Tuning a two-helix minibinder against a DUF86 protein

The target is a DUF86 domain-containing protein from Alphaproteobacteria: MTANRLPDYLDHMRLAASEALDFLEGSSFNTFAEDRRTQKAVFMSLIFIGEAAARILERFPDFTAAHPEIAWVEMRGMRNRLTHVYFEVDLAIIWNTVQQELPRLLRSLEPQ

The starting binder has 63 residues: SRSEEAFEAAVRLFERIFGDLLRLLEEAEGDEEEREEIWAELVRTYEIFSIVYQLFEEDEEEQ

Predicted complex (target, then binder):
């Protein structure tokens, strides 16, 4: 019997999103822009969010169609960008993604 | 420090994802197509971690 892998992917998204927010808690953009170690940890979190989104898009298209409020394709796109040219990424875009989009993602992933 | 804590948390994130995939691989015993897909995910998860880990090591040695 093959286990339904959707809950595992959703758990990985929640974990990675929560950790990215924790990495930046209490920080300013200027502090983030000067801290390459924290930048890399945030990049890894966003890449893993995008990996989970890519898997859900591939294996559970009915689920992604039922949840258009979640930016599945955009998260996959961020993963692609970060895995190819992470050092050319606009840090302001990364900062805004964590600050603006990840709290919304976490609310969308909460059980009803 | 905050950056060291961030690196350690990133390692724990990797370990959680990798460990979950290993469990899924065991649960997929007898389903070779599913096992091949999970194996590819394990390899990619490790590759992502290796890229991030290598860059962390380079920063420390430059300091």
């Amino acid at each position: 019997m093959t286990a339904n892998r959707l809950p595992d992917y959703l758990d990985h998204m929640r974990l990675a999103a929560s950790e990215a927010l924790d990495f930046l808690e209490g920080s300013s953009f200027n502090t983030f822009a000067e801290d390459r170690r924290t930048q890399k940890a945030v990049f890894m979190s966003l890449i893993f969010i995008g990996e989970a989104a890519a898997r859900i898009l591939e294996r559970f298209p009915d689920f992604t169609a039922a949840h258009p409020e979640i930016a599945w394709v955009e998260m996959r796109g961020m993963r692609n960008r970060l895995t190819h040219v992470y050092f050319e990424v606009d840090l302001a875009i990364i900062w805004n993604t964590v600050q603006q989009e990840l709290p919304r993602l976490l609310r969308s992933l909460e059980p009803q | 420090s905050r950056s060291e804590e961030a690196f350690e948390a990133a390692v724990r994130l990797f370990e959680r994802i990798f460990g979950d995939l290993l469990r899924l691989l065991e649960e997929a015993e007898g389903d070779e197509e599913e096992r091949e897909e999970i194996w590819a995910e394990l390899v990619r998860t490790y590759e992502i971690f290796s890229i991030v880990y290598q860059l962390f090591e380079e920063d420390e040695e430059e300091q």

The site is a mostly helical face of the target. Its nonpolar middle includes Leu15, Met44, Ile47 and Phe48, with His12 and Phe23 alongside. Target Arg5, Arg55 and Arg59 form one basic flank, and Arg37 and Lys40 another. Both binder helices lie against this face. Nothing here is measured in a lab: the structures and the verdicts on binding all come from a prediction model.

Each mutant is built on, and compared with, the best design so far, which I call the incumbent.

1. A9G is predicted to bind far better and becomes the incumbent. Ala9, in the binder's first helix, rests against target Phe23, whereas glycine only grazes Phe23 and Glu19. Binder Ala6 picks up target Thr38, while binder Ala10 lets go of target Met44. Removing the methyl group may let the helix settle more comfortably, though the contacts alone don't explain so large a gain.

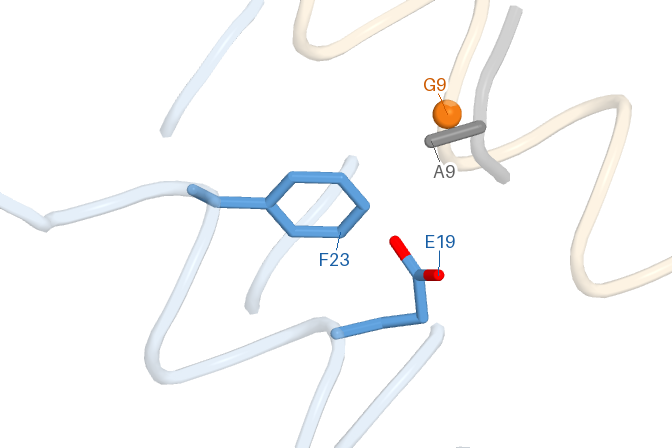
A9G beside target Glu19 and Phe23, with the old side chain in gray, the new one in orange and target residues in blue. Dashes in these pictures mark polar contacts in a single prediction; only those that persist from model to model count as bonds in the text.

2. L13I comes out level in the prediction, so leucine stays. Both side chains touch target Leu15, Ala16, Glu19 and Phe48, but isoleucine trades Met44 and Ser45 for Phe23. This central patch seems to accept either hydrophobic shape.

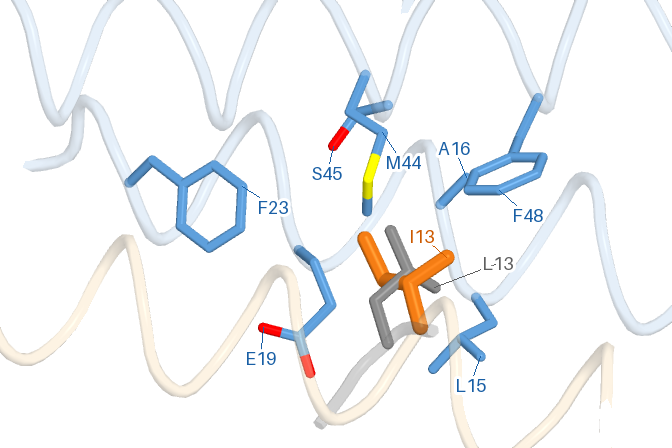
L13I among target Leu15, Ala16, Glu19, Phe23, Met44, Ser45 and Phe48.

3. L24V is expected to bind about as well as the incumbent and is not kept. Near the end of the first helix, the shorter side chain touches target Arg5 instead of Asp8, and binder Arg23 forms a salt bridge with that aspartate. It looks like an even exchange.

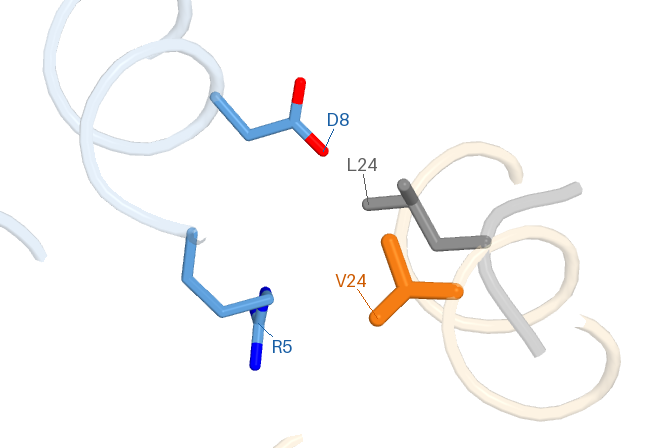
L24V with target Arg5 and Asp8.

4. D20S is expected to be a stronger binder, and it takes over as the incumbent. Binder Asp20 hydrogen-bonds to target His12 but sits close to the like charge of target Asp11. Serine keeps the bond and nestles against the histidine, so the likely benefit is shedding the repulsion. Binder Glu37 and Ile38 also gain contact with target Arg5.

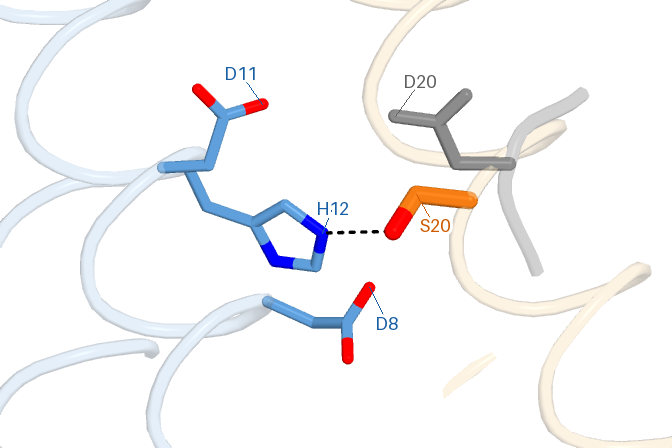
D20S next to target Asp8, Asp11 and His12.

5. E34D leaves predicted binding about where it was, and Glu34 remains. At the start of the binder's second helix, either acid reaches target Arg5 for a salt bridge.

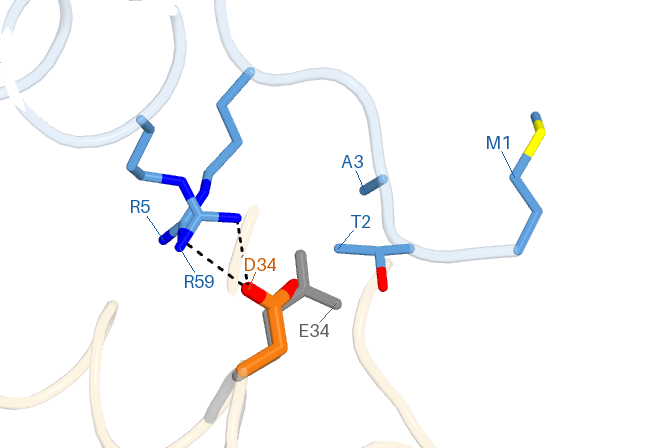
E34D near target Thr2, Ala3, Arg5 and Arg59.

6. F56D is predicted to bind much as the incumbent does and is set aside. Binder Phe56, late in the second helix, leans on target Lys40, while aspartate only brushes Lys40 and Arg37. The ring apparently adds little, and the acid forms no salt bridge despite its basic neighbors.

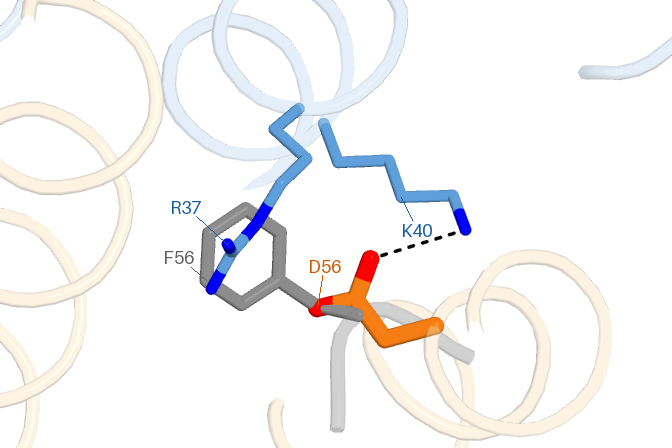
F56D with target Arg37 and Lys40.

7. E60G makes no real difference to the prediction, so it is dropped. Neither residue holds a lasting contact with the target from this spot near the binder's C-terminus.

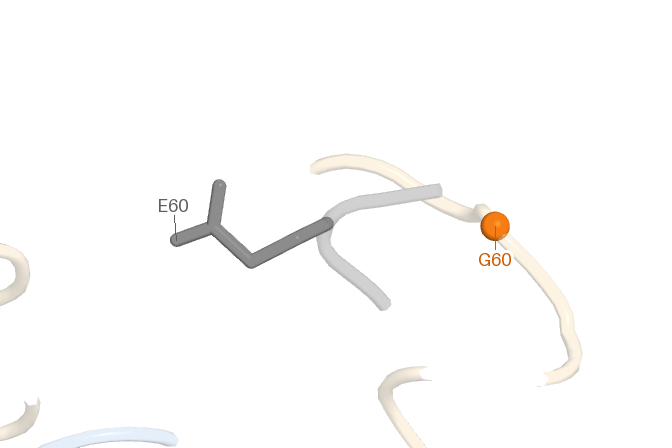
E60G with the old binder overlaid on the new pose, and no target residue near enough to draw.

8. L21I ties with the incumbent in the prediction and is not adopted. Leucine and isoleucine both lie against target His12, so the branching of this first-helix side chain seems unimportant.

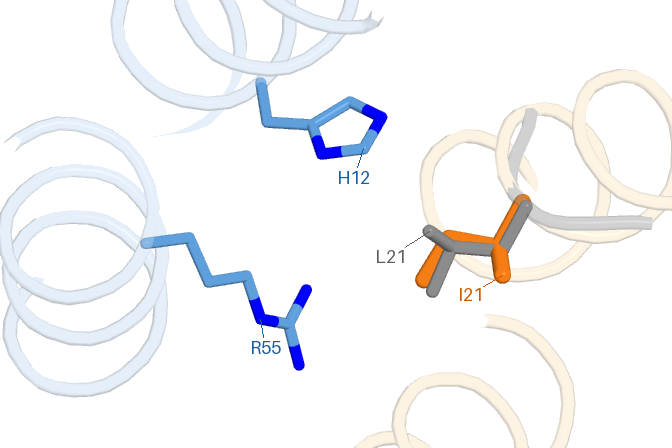
L21I with target His12 and Arg55.

9. With E60W, expected binding is essentially unchanged, and Glu60 stays. Tryptophan reaches target Arg37, where the glutamate has no stable partner. Aromatic rings often pair well with arginine, but this peripheral contact brings no evident benefit.

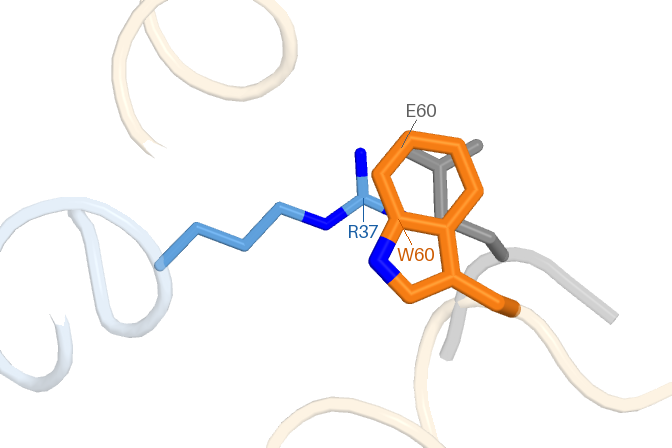
E60W beside target Arg37.

10. L13D/R16A/E34D/E37R is predicted to bind far worse and is rejected. The binder adopts a different pose, in which none of these positions holds on to the target. Binder Leu13 gives up the nonpolar middle, Arg16 loses target Leu15, and both acids lose their salt bridges. A charge in the hydrophobic patch and an arginine facing target Arg5 and Arg59 are both plausible culprits. E34D was harmless alone, but the other swaps can't be separated.

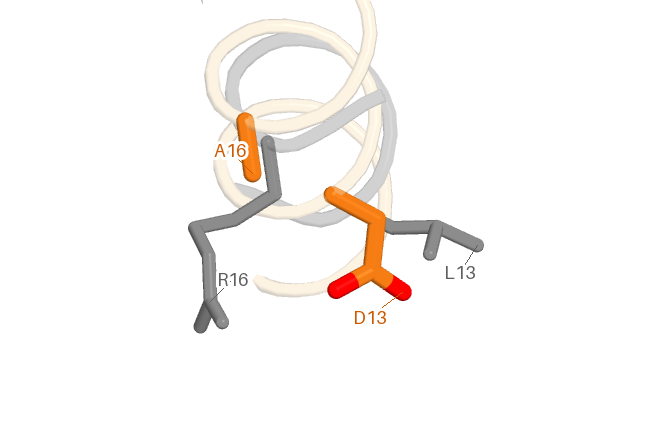
L13D and R16A with the old binder overlaid on the new pose, and no target residue within drawing range.

11. A6G/I17G/T45R/Q63I comes out far behind in the prediction and is discarded. The model finds no reliable way to place it, so only the old contacts can guide us. Binder Ala6 touches target Thr38, Ile17 covers target His12 and Phe48, Thr45 also meets Phe48, and Gln63 has no regular partner. Stripping one side chain from Phe48 while pushing a bulky charge toward it could spoil the core, and the added glycines may loosen the helix. No single swap can be blamed.

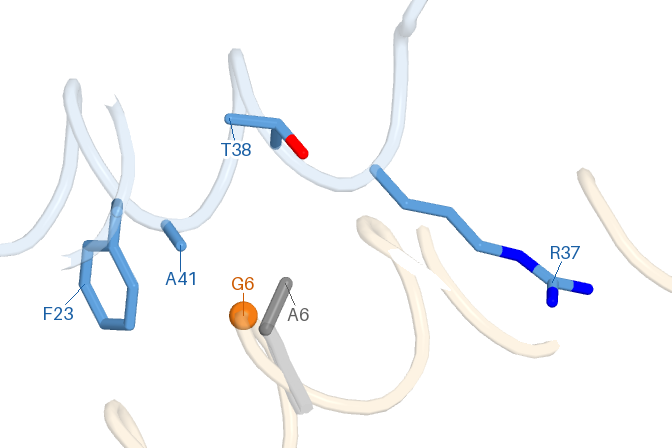
A6G overlaid on the earlier design's pose, with target Phe23, Arg37, Thr38 and Ala41.

12. L24M/F56M/D59A/E60A comes out ahead in the prediction, and the whole set passes into the new incumbent. Binder Met24 adds target Tyr9 to leucine's contacts with Arg5 and Asp8. Where Phe56 meets only target Lys40, Met56 also lies along Arg37 and Ala41, with a backbone hydrogen bond to Arg37. Binder Ala59 rests on target Arg36 and Arg37 in place of aspartate's glancing touch on Lys40, and Ala60 just reaches Arg37.

Elsewhere, binder Arg2 bonds to the backbone of target Phe23, binder Phe7 meets target Arg37, and binder Arg12 pairs with target Glu19. Flexible methionines and small alanines may let this end fit more snugly, but the credit belongs to the group.

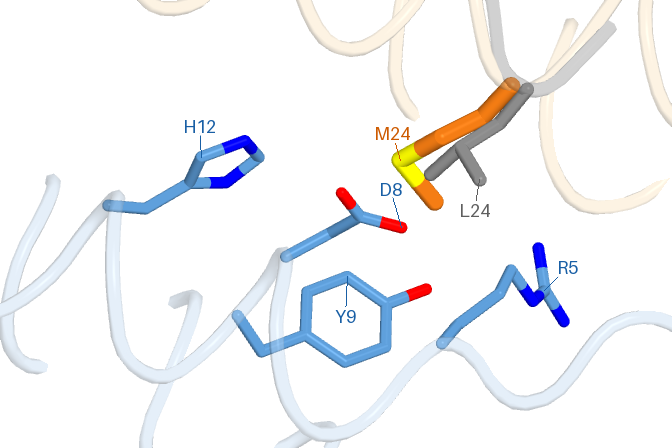
L24M with target Arg5, Asp8, Tyr9 and His12.

13. E34Q is predicted to bind no better or worse, and the incumbent stands. Binder Glu34 touches target Thr2 and salt-bridges to Arg5, while glutamine instead hydrogen-bonds to the backbone of target Ala3. The charge here appears dispensable.

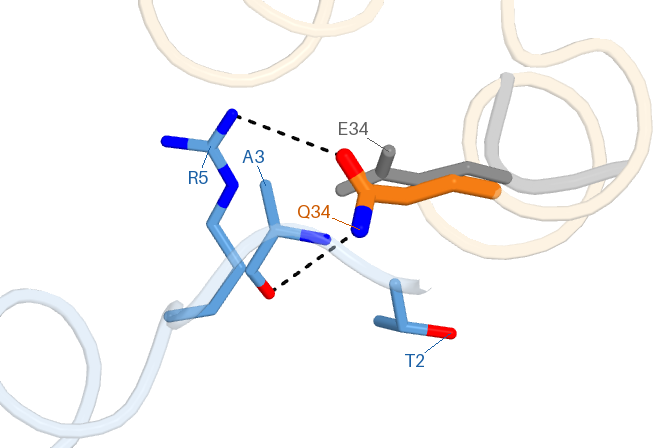
E34Q near target Thr2, Ala3 and Arg5.

14. D31S finishes even in the prediction and is not carried forward. Asp31, in the loop between the binder's helices, hydrogen-bonds to target Thr2, and serine loses that link. An exposed bond to the target's tail is probably worth little.

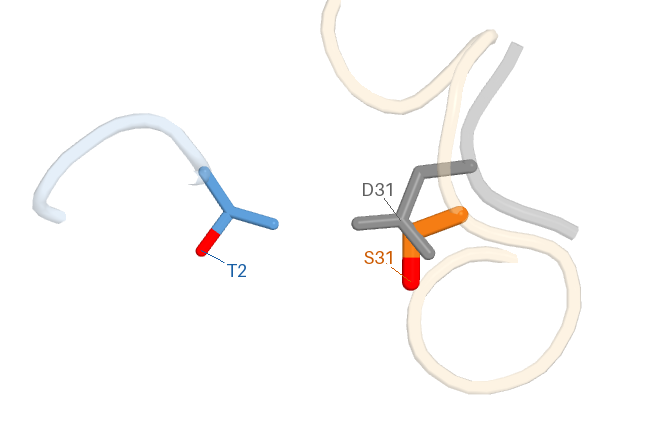
D31S with target Thr2.

15. T45V is expected to be an equally good binder, so Thr45 stays. Valine has nearly threonine's shape and sits against target Phe48 just as it does, which suggests that fit matters more here than the hydroxyl.

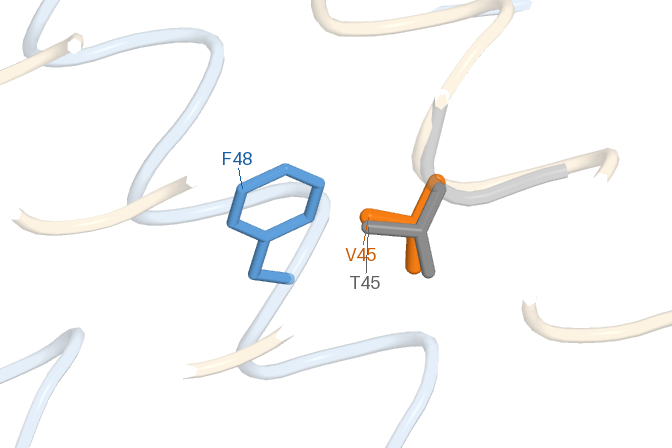
T45V against target Phe48.

16. For E37P, predicted binding hardly moves, and the swap is left out. Binder Glu37 loses its salt bridge with target Arg59, and proline offers no replacement. Binder Glu41 also pairs with Arg59 in the incumbent, which may cushion the loss. Proline usually strains a helix, so I would treat this tolerance cautiously.

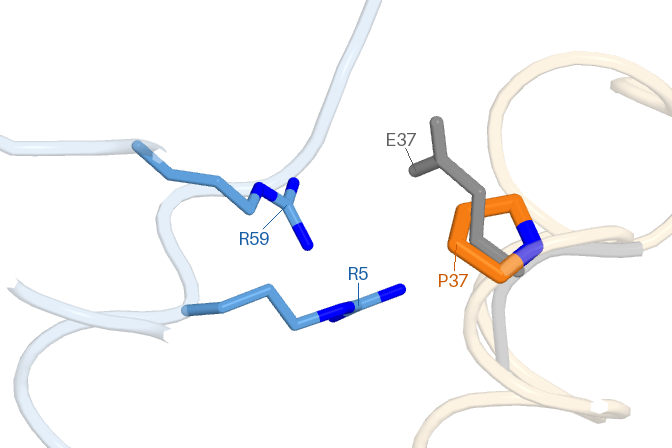
E37P with target Arg5 and Arg59.

17. A60F is predicted to match the incumbent, which keeps its alanine. Phenylalanine turns a faint touch on target Arg37 into a full contact, and binder Ala6 reaches that arginine too. As with tryptophan, a ring at this position earns nothing noticeable.

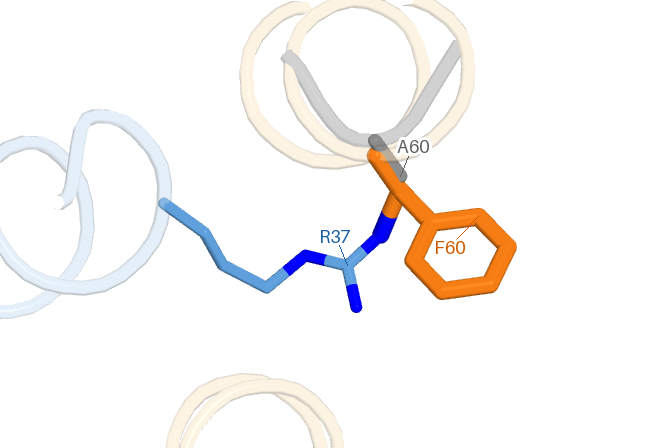
A60F beside target Arg37.

18. M56N is expected to be a weaker binder, so methionine stays. Asparagine only skims target Arg37 and Lys40, losing Ala41 and the backbone hydrogen bond. Binder Arg2, Leu55 and Ala59 also lose contacts, with target Phe23, Phe87 and Arg37 respectively. Methionine's long, flexible chain probably helps seat this end. That fits the neutral F56D result, since the phenylalanine in that earlier design had much less contact to lose.

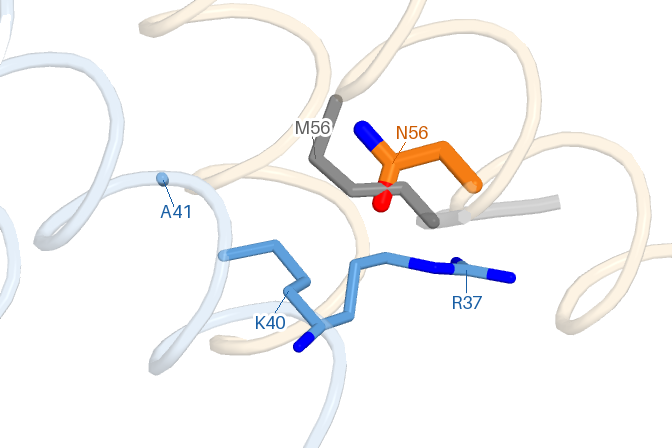
M56N with target Arg37, Lys40 and Ala41.

19. R2S/A6Q/I48L/I51W comes out about even in the prediction and is not taken up. Binder Ser2 gives up arginine's hydrogen bonds to target Ser27 and the backbone of Phe23 and Glu25. Binder Gln6 bonds to target Thr38, which alanine merely touches, and spreads to Phe23, Arg37 and Ala41. Binder Leu48 keeps target Ile47 and Glu51 but loses Phe48. Binder Trp51 lies on target Thr83 and Tyr86, where isoleucine only grazes the tyrosine. Gains and losses may cancel, or each may be small.

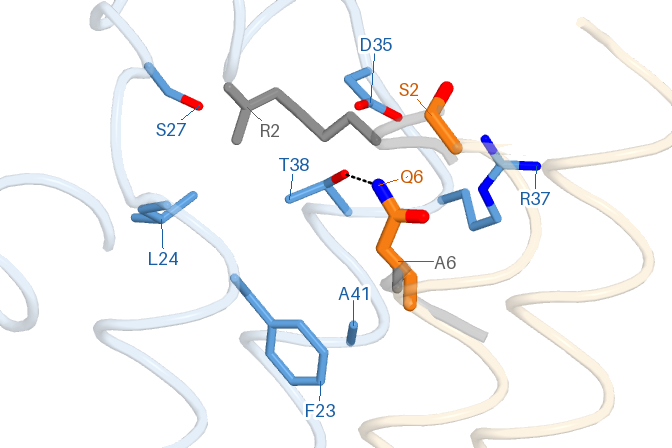
A6Q and R2S near target Phe23, Ser27, Arg37, Thr38 and Ala41.

The best design is mutant 12, which carries A9G/D20S/L24M/F56M/D59A/E60A and is predicted to bind far better than the start, with a confidently modelled interface: SRSEEAFEGAVRLFERIFGSLLRMLEEAEGDEEEREEIWAELVRTYEIFSIVYQLMEEAAEEQ

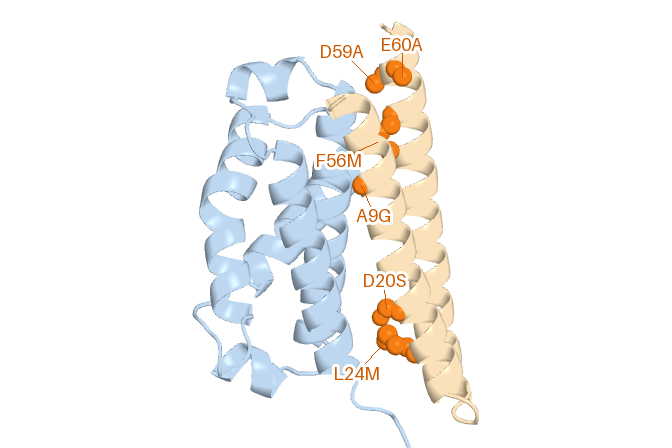
The final complex, with the target in pale blue, the binder in pale orange and side chains that differ from the start as orange spheres.

So what does this target want? The predictions favor nonpolar cover for its middle, around target Leu15, Met44, Ile47 and Phe48. Binder Leu13, Ile17, Thr45, Ile48, Phe49 and Val52 supply it, and similar shapes work at 13 and 45. The clearest single preferences are glycine over alanine at binder position 9, opposite target Phe23, neutral serine over aspartate at 20, bonding to target His12, and methionine over asparagine at 56, along target Arg37, Lys40 and Ala41. Binder Met24, Ala59 and Ala60 are favored only as part of a set.

Binder acids at 34, 37 and 41 complement target Arg5 and Arg59, although the charge at either 34 or 37 can go without a predicted cost. Binder positions 31 and 60 are similarly forgiving, and extra bulk at 60 buys nothing. The predictions argue against an acid near target Asp11 and, on the weaker evidence of combined swaps, against putting charges or cavities in the nonpolar core or facing the target's arginines with another arginine.